The target was sporulation protein Spo0E from Ammoniphilus.

Target sequence: MSLADSTHRSSVKLGLDALLEEICRLRSRLNEMSLEVGNLSNPSIVEISQQLDQKLNAYEQMKNKQAC

Starting minibinder sequence: MKKKKKSKREILLLFLILARMRYLRHIGILEGSEEAEEEIEKFLSMMDEEDRRKYEEFEEQAEEIFDKYLETKSYDELKKKIKRIAMDILEKD

In silico complex, binder last:
């Protein structure tokens, strides 16, 4: 528990929380559409999957910056 | 005999969806999520018995690289490796 950059830490935490919310939202939306439509090659499903991957990359980069 | 209700492309996409959900669980985002567990079972039910056996083989290999991925690789590199494993397994047919 480090309080050295209280303002900075709050900003980063909000960014990680926002990314987590986006990741969970995109996952739920992707899975709902995939199960409902049944055609996994649907362009909308592909687009959501790409957005999810982008958020996962951003999340891992931000998390790695904090952990190491 | 074989039950091929879905194309190899669709089964590949199912493998990748399932692998992403398991990765999210692995890194703690979906840990303990009952909703995610139910979604996984629904995706698994979209595959016949033959494809499910291939998925079990795929899942075992994918889980091995999840552990190694904590060492410093990007999610993009993980996805590429997972896709290759899935394609190799599905092409054994």
């Amino acid at each position: 528990m480090s309080l050295a950059d209280s303002t900075h830490r709050s900003s980063v935490k909000l960014g990680l929380d926002a990314l987590l919310e986006e990741i969970c939202r995109l996952r739920s939306r992707l899975n709902e559409m995939s199960l409902e439509v049944g055609n996994l090659s649907n362009p909308s499903i592909v687009e959501i999957s790409q957005q999810l991957d982008q958020k996962l990359n951003a999340y891992e980069q931000m998390k790695n910056k904090q952990a190491c | 005999m074989k039950k091929k209700k879905k194309s190899k492309r669709e089964i590949l996409l199912l493998f990748l969806i399932l692998a992403r959900m398991r990765y999210l669980r692995h890194i703690g985002i979906l840990e303990g999520s009952e909703e995610a567990e139910e979604e996984i079972e629904k995706f698994l039910s979209m595959m016949d018995e033959e494809d499910r056996r291939k998925y079990e083989e795929f899942e075992e290999q994918a889980e091995e690289i999840f552990d190694k991925y904590l060492e410093t690789k990007s999610y993009d590199e993980l996805k590429k490796k997972i896709k290759r494993i899935a394609m190799d397994i599905l092409e054994k047919d």

All structures and binding effects described here were computed, and none was measured.

## Candidate 1: Leu14 to Thr

With binder Leu14 changed to Thr, the candidate was predicted to bind about as well as the starting design, which remained the incumbent. Leucine had packed against target Leu40, which the shorter threonine only grazed. Binder Glu10 meanwhile settled against Leu40 and hydrogen-bonded to its backbone, perhaps offsetting the loss.

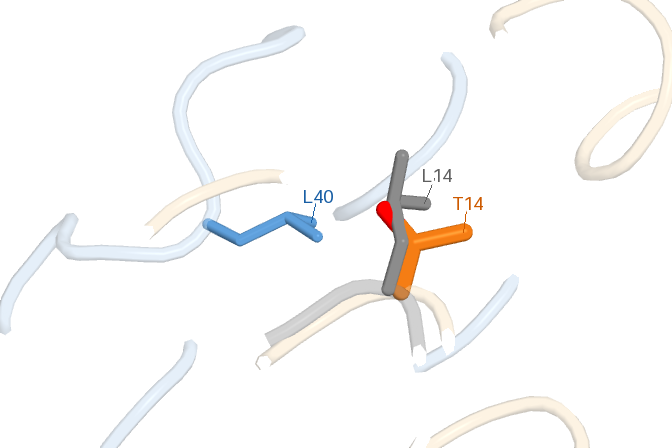
Leu14 to Thr beside target Leu40, with the old side chain gray, the new one orange and target residues blue. In every panel, a dashed line is a polar contact in that particular model; the description keeps to bonds found in a majority of the models.

## Candidate 2: Glu31 to Lys

Replacing binder Glu31 with Lys was a non-event for predicted binding and was not kept. Neither side chain made lasting contact with the target from this loop, which probably explains why reversing the charge mattered so little.

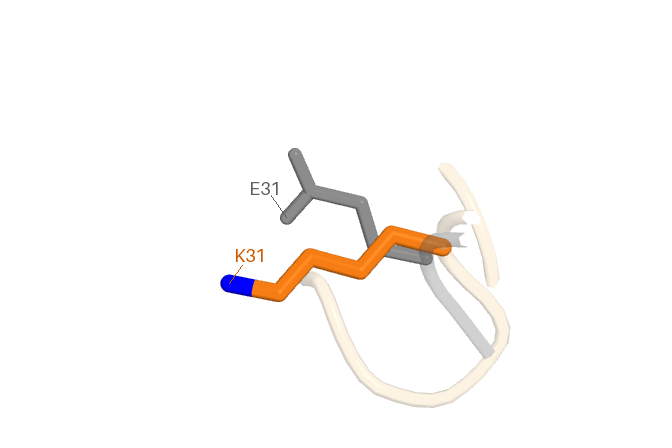
Glu31 to Lys, with no target residue near enough to draw.

## Candidate 3: Met21 to Pro

For this binder, Met21 to Pro hindered modelled binding and was dropped. Methionine had only brushed target Arg27 and Asn31, yet with proline the binder could not be placed reliably. Proline lacks a backbone amide hydrogen and probably disrupted helix 1.

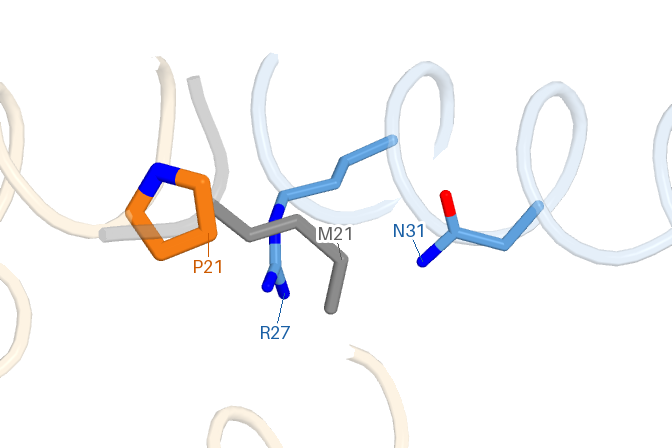
Met21 to Pro near target Arg27 and Asn31.

## Candidate 4: Glu10 to Gln

Next to the incumbent, the candidate with binder Glu10 changed to Gln was predicted to bind better, and it took over. Glutamate had lain loosely beside target Gly38, Asn39 and Leu40, whereas glutamine hydrogen-bonded to Asn39. A neutral amide can both donate and accept hydrogen bonds, which may suit this uncharged stretch.

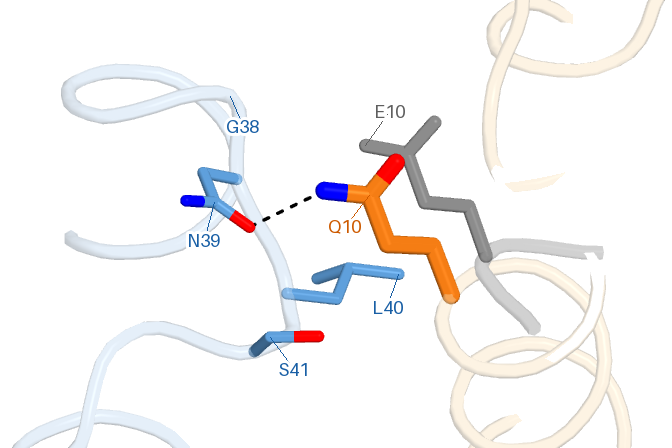
Glu10 to Gln near target Gly38, Asn39, Leu40 and Ser41.

## Candidate 5: Gln10 to Phe

Putting Phe in place of binder Gln10 loosened the computed grip, so glutamine stayed. The ring packed against target Gly38 and Leu40 but could not preserve the hydrogen bond to Asn39. Although binder Arg9 gained a bond to target Ser41, position 10 seemed better served by an amide than by nonpolar bulk.

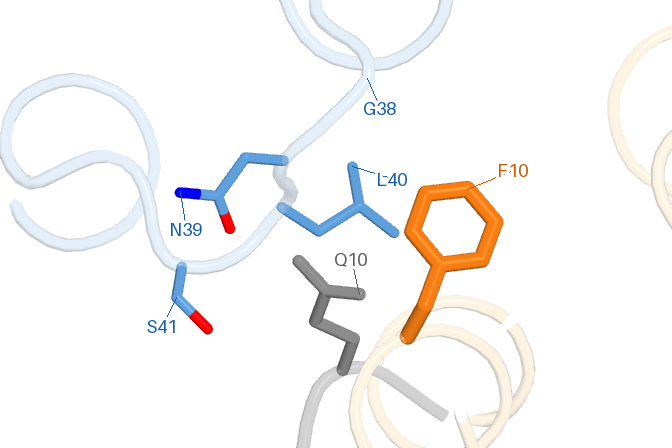
Gln10 to Phe near target Gly38, Asn39, Leu40 and Ser41.

## Candidate 6: Leu13 to Pro

Changing binder Leu13 to Pro gave weaker predicted binding than the incumbent's, and was discarded. Proline packed against target Leu40 as leucine had, while binder Ile17 gained packing on Leu40 and binder Tyr23 a hydrogen bond to target Glu60. These contacts did not explain the decline, but strain in helix 1 might.

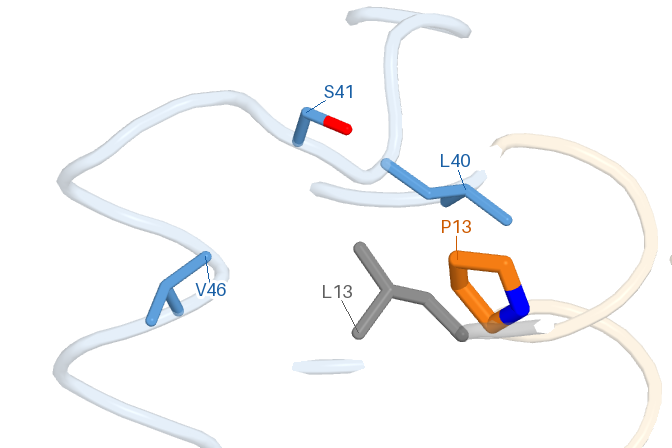
Leu13 to Pro near target Leu40, Ser41 and Val46.

## Candidate 7: Leu24 to Met

Binder Leu24 to Met was a gain for modelled binding and joined Gln10 in the incumbent. Leucine had packed against target Arg27 and Leu56, and methionine reached Leu52 as well. Its longer, flexible chain probably filled this largely hydrophobic patch better, outweighing a lost hydrogen bond between binder Arg20 and target Ser49.

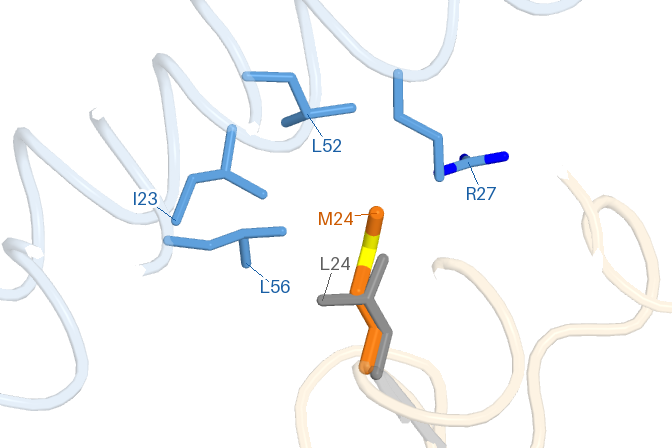
Leu24 to Met among target Ile23, Arg27, Leu52 and Leu56.

## Candidate 8: Ser74 to Phe

In the binder, Ser74 to Phe hindered predicted binding and was set aside. The loop serine had scarcely reached target Glu60. Phenylalanine packed against Glu60 and Gln61, and binder Tyr23 gained a hydrogen bond to Glu60. Despite the added contact, a nonpolar ring may have been a poor partner for such polar residues.

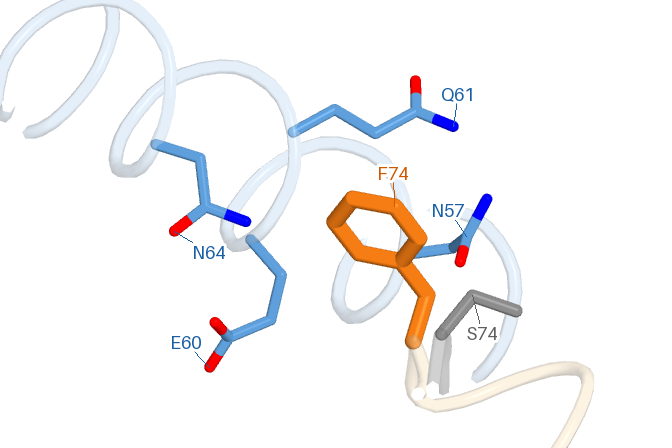
Ser74 to Phe near target Asn57, Glu60, Gln61 and Asn64.

## Candidate 9: Ser33 to Glu

With binder Ser33 changed to Glu, the candidate was expected to bind about as well as the incumbent, which stood. Neither loop residue engaged the target steadily. Shifts elsewhere apparently balanced out: binder Met24 traded target Leu56 for Ile23, binder Arg20 left target Ser49, and binder Tyr23 and Glu31 hydrogen-bonded to target Glu60 and Arg27, respectively.

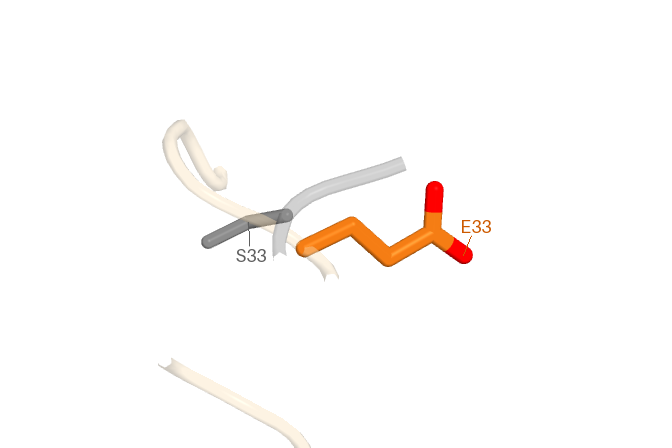
Ser33 to Glu, with no target residue within drawing range.

## Candidate 10: Glu35 to Arg, Tyr75 to Ser

Grafting Glu35 to Arg and Tyr75 to Ser onto the incumbent greatly loosened its predicted grip, and neither was kept. No dependable binding arrangement emerged. Binder Tyr75 had hydrogen-bonded to target Asp53 and Glu60, the latter through backbone, and packed against Asp53, Leu56 and Asn57. Binder Glu35 had merely skimmed target Arg27 and Ser28. Losing the ring was a plausible cause, but so was placing a positive charge near Arg27.

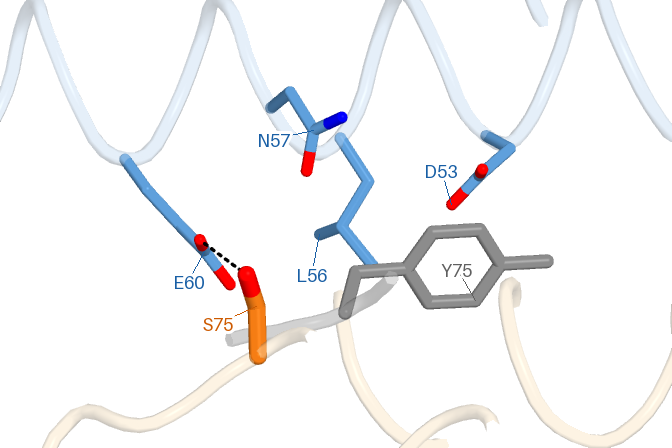
Tyr75 to Ser near target Asp53, Leu56, Asn57 and Glu60.

## Candidate 11: Ile17 to Lys

The candidate with binder Ile17 changed to Lys bound far more weakly in the prediction and was rejected. Isoleucine had sat lightly against target Leu30, Asn31 and Ser34, while lysine packed against Asn31 and hydrogen-bonded to it. However, binder Lys6 and Gln10 came away from target Leu40, and Gln10 lost the hydrogen bond it by then made to target Ser41. Binder Leu13 moved against both instead. Partly burying a charge may have displaced the start of helix 1.

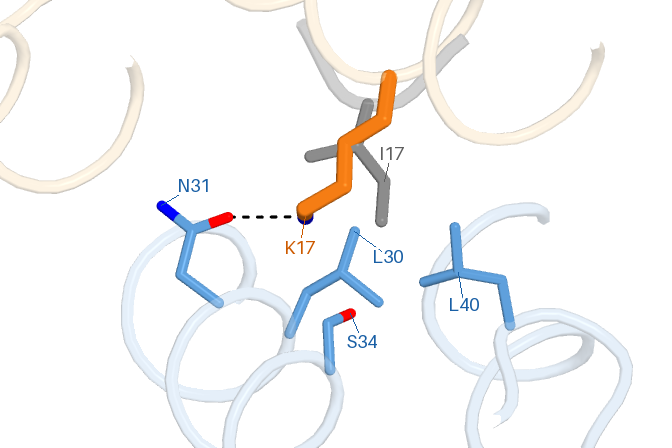
Ile17 to Lys among target Leu30, Asn31, Ser34 and Leu40.

## Candidate 12: Ile27 to Val, Phe43 to Asn

Together, binder Ile27 to Val and Phe43 to Asn were a loss for computed binding and went no further. Valine retained little of isoleucine's packing against target Tyr59. Asparagine hydrogen-bonded to target Asn31 and Ser34 but gave up the ring's packing against them and Leu35. Binder Arg20 also lost packing on target Ser49 and Leu56, and binder Glu39 its bond to Asn31. Both replacements removed hydrophobic surface, so either could have been responsible.

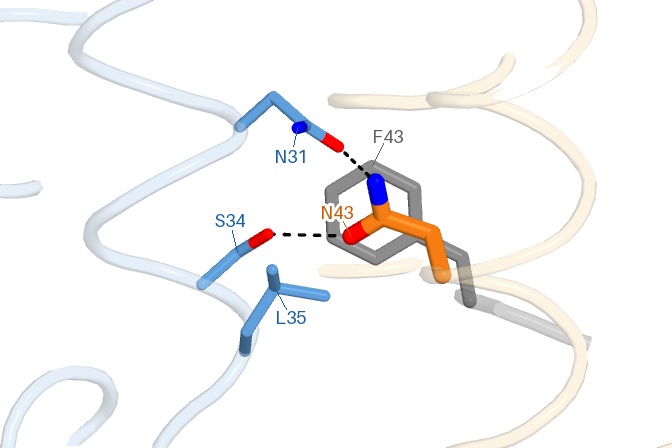
Phe43 to Asn near target Asn31, Ser34 and Leu35.

## Candidate 13: Leu30 to Phe

Binder Leu30 to Phe hindered modelled binding, so leucine was retained. Both side chains packed against target Arg27, and the larger ring found no new partner. Binder Arg20 lost its packing against target Ser49, but the contacts offered no clear explanation.

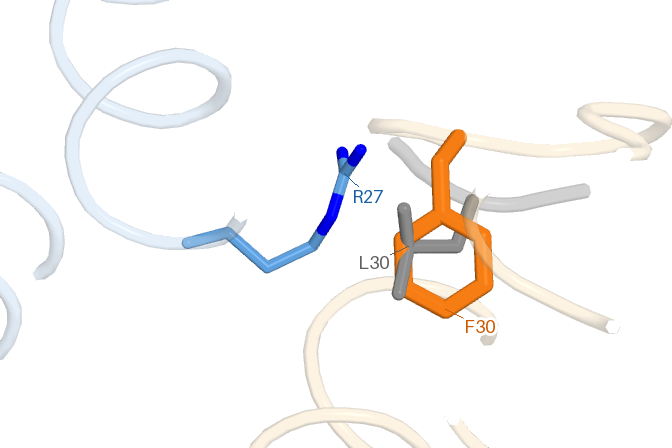
Leu30 to Phe beside target Arg27.

## Candidate 14: Met21 to Tyr, Glu39 to Lys

Next to the incumbent, the binder with Met21 to Tyr and Glu39 to Lys was predicted to bind worse, and was dropped. Tyrosine packed against target Arg27 and hydrogen-bonded to Asn31, both of which methionine had hardly reached. Lysine packed against target Leu35 but forfeited glutamate's salt bridge to Arg27 and hydrogen bond to Asn31. The charge reversal was the likelier cause, though it was not tested alone.

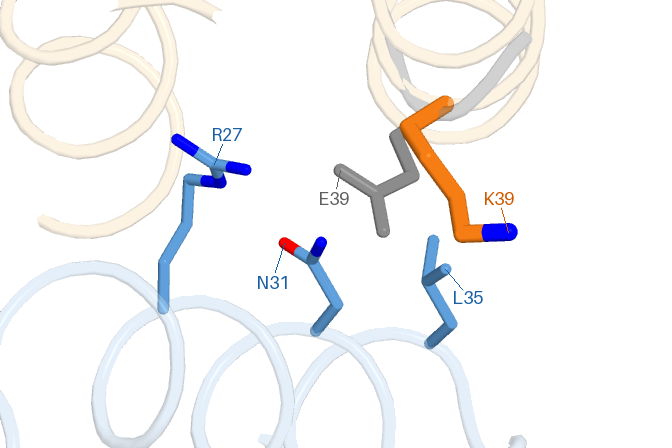
Glu39 to Lys near target Arg27, Asn31 and Leu35.

## Candidate 15: Lys4 to Tyr, Met21 to Asn

Grafting Lys4 to Tyr and Met21 to Asn onto the incumbent improved its predicted grip, and both were carried forward. Binder position 4 had no stable target contact before or after. Asparagine replaced methionine's glancing contact with packing and a hydrogen bond to target Arg27, whose guanidinium group suits an amide oxygen. Binder Ile17 also gained packing on target Leu30, while binder Glu39 lost its packing on target Asn31. The contacts pointed to Asn21, but its contribution was not isolated.

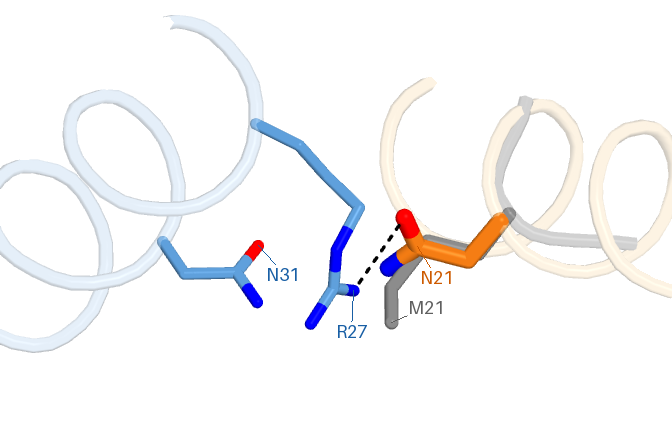
Met21 to Asn near target Arg27 and Asn31.

## Candidate 16: Phe43 to Met

Changing binder Phe43 to Met gave a weaker predicted binder than the incumbent and was not adopted. Methionine kept the packing against target Leu35 but not against Asn31 and Ser34. New packing of binder Tyr4 on target Val37 did not make up for it. A broad ring apparently covered this helical surface better than a slender chain.

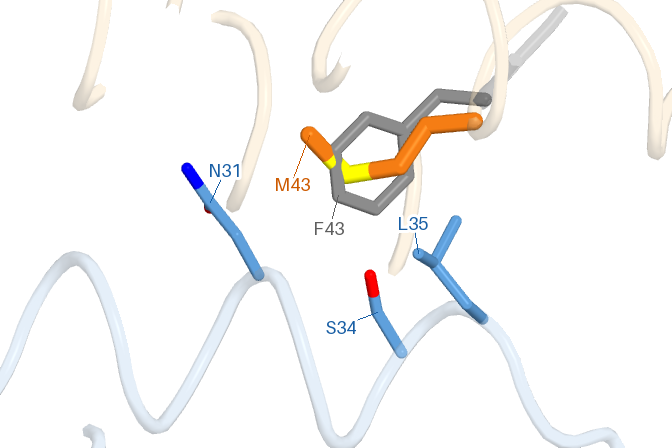
Phe43 to Met near target Asn31, Ser34 and Leu35.

## Candidate 17: Leu13 to Glu, Leu30 to Glu

Binder Leu13 to Glu with Leu30 to Glu was a loss for modelled binding, and the incumbent stood. Leu13 had by then been only lightly touching target Leu40, Ile45 and Val46, and its replacement packed against Leu40. Binder Glu30 kept leucine's packing on target Arg27 and added a salt bridge, but binder Met24 lost target Leu52. A carboxylate beside hydrophobic residues may have cost more than the bridge repaid, though the effects could not be separated.

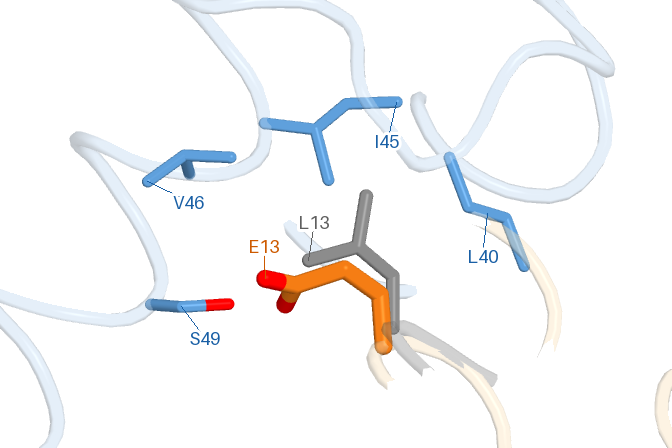
Leu13 to Glu near target Leu40, Ile45, Val46 and Ser49.

## The final design and the target's preferences

The best design carried Lys4 to Tyr, Glu10 to Gln, Met21 to Asn and Leu24 to Met. It was predicted to bind far better than the starting design, with a confidently modelled interface.

Final sequence: MKKYKKSKRQILLLFLILARNRYMRHIGILEGSEEAEEEIEKFLSMMDEEDRRKYEEFEEQAEEIFDKYLETKSYDELKKKIKRIAMDILEKD

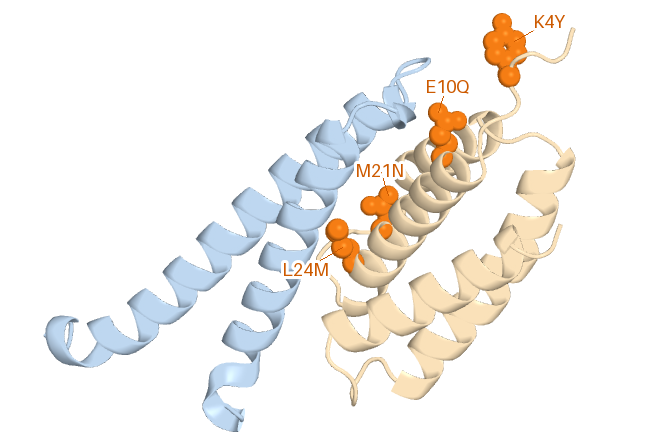
The final complex, with the target pale blue, the binder pale orange and the changed side chains as orange spheres.

The predictions favored hydrophobic packing at the center, with binder Met24 against target Arg27, Leu52 and Leu56, Ile17 against target Leu30, and Phe43 across target Asn31, Ser34 and Leu35. At the edge, they favored an amide at binder position 10, beside target Asn39 to Ser41.

The preferred design also matched the target's charges. Target Arg27 met binder Glu39 and Asn21, with Leu30 packed alongside. Target Asp53 formed salt bridges with binder Arg20 and Lys79 and a hydrogen bond with Tyr75. Support for Asn21, Glu39 and Tyr75 came only from paired replacements, and Arg20 and Lys79 were never varied.

The predictions disfavored proline in binder helix 1, lysine at position 17, smaller side chains at 43, and phenylalanine at 10, 30 or 74. They were largely indifferent to the replacements at 14, 31 and 33. A new hydrogen bond or salt bridge was not enough by itself, especially when existing packing was lost.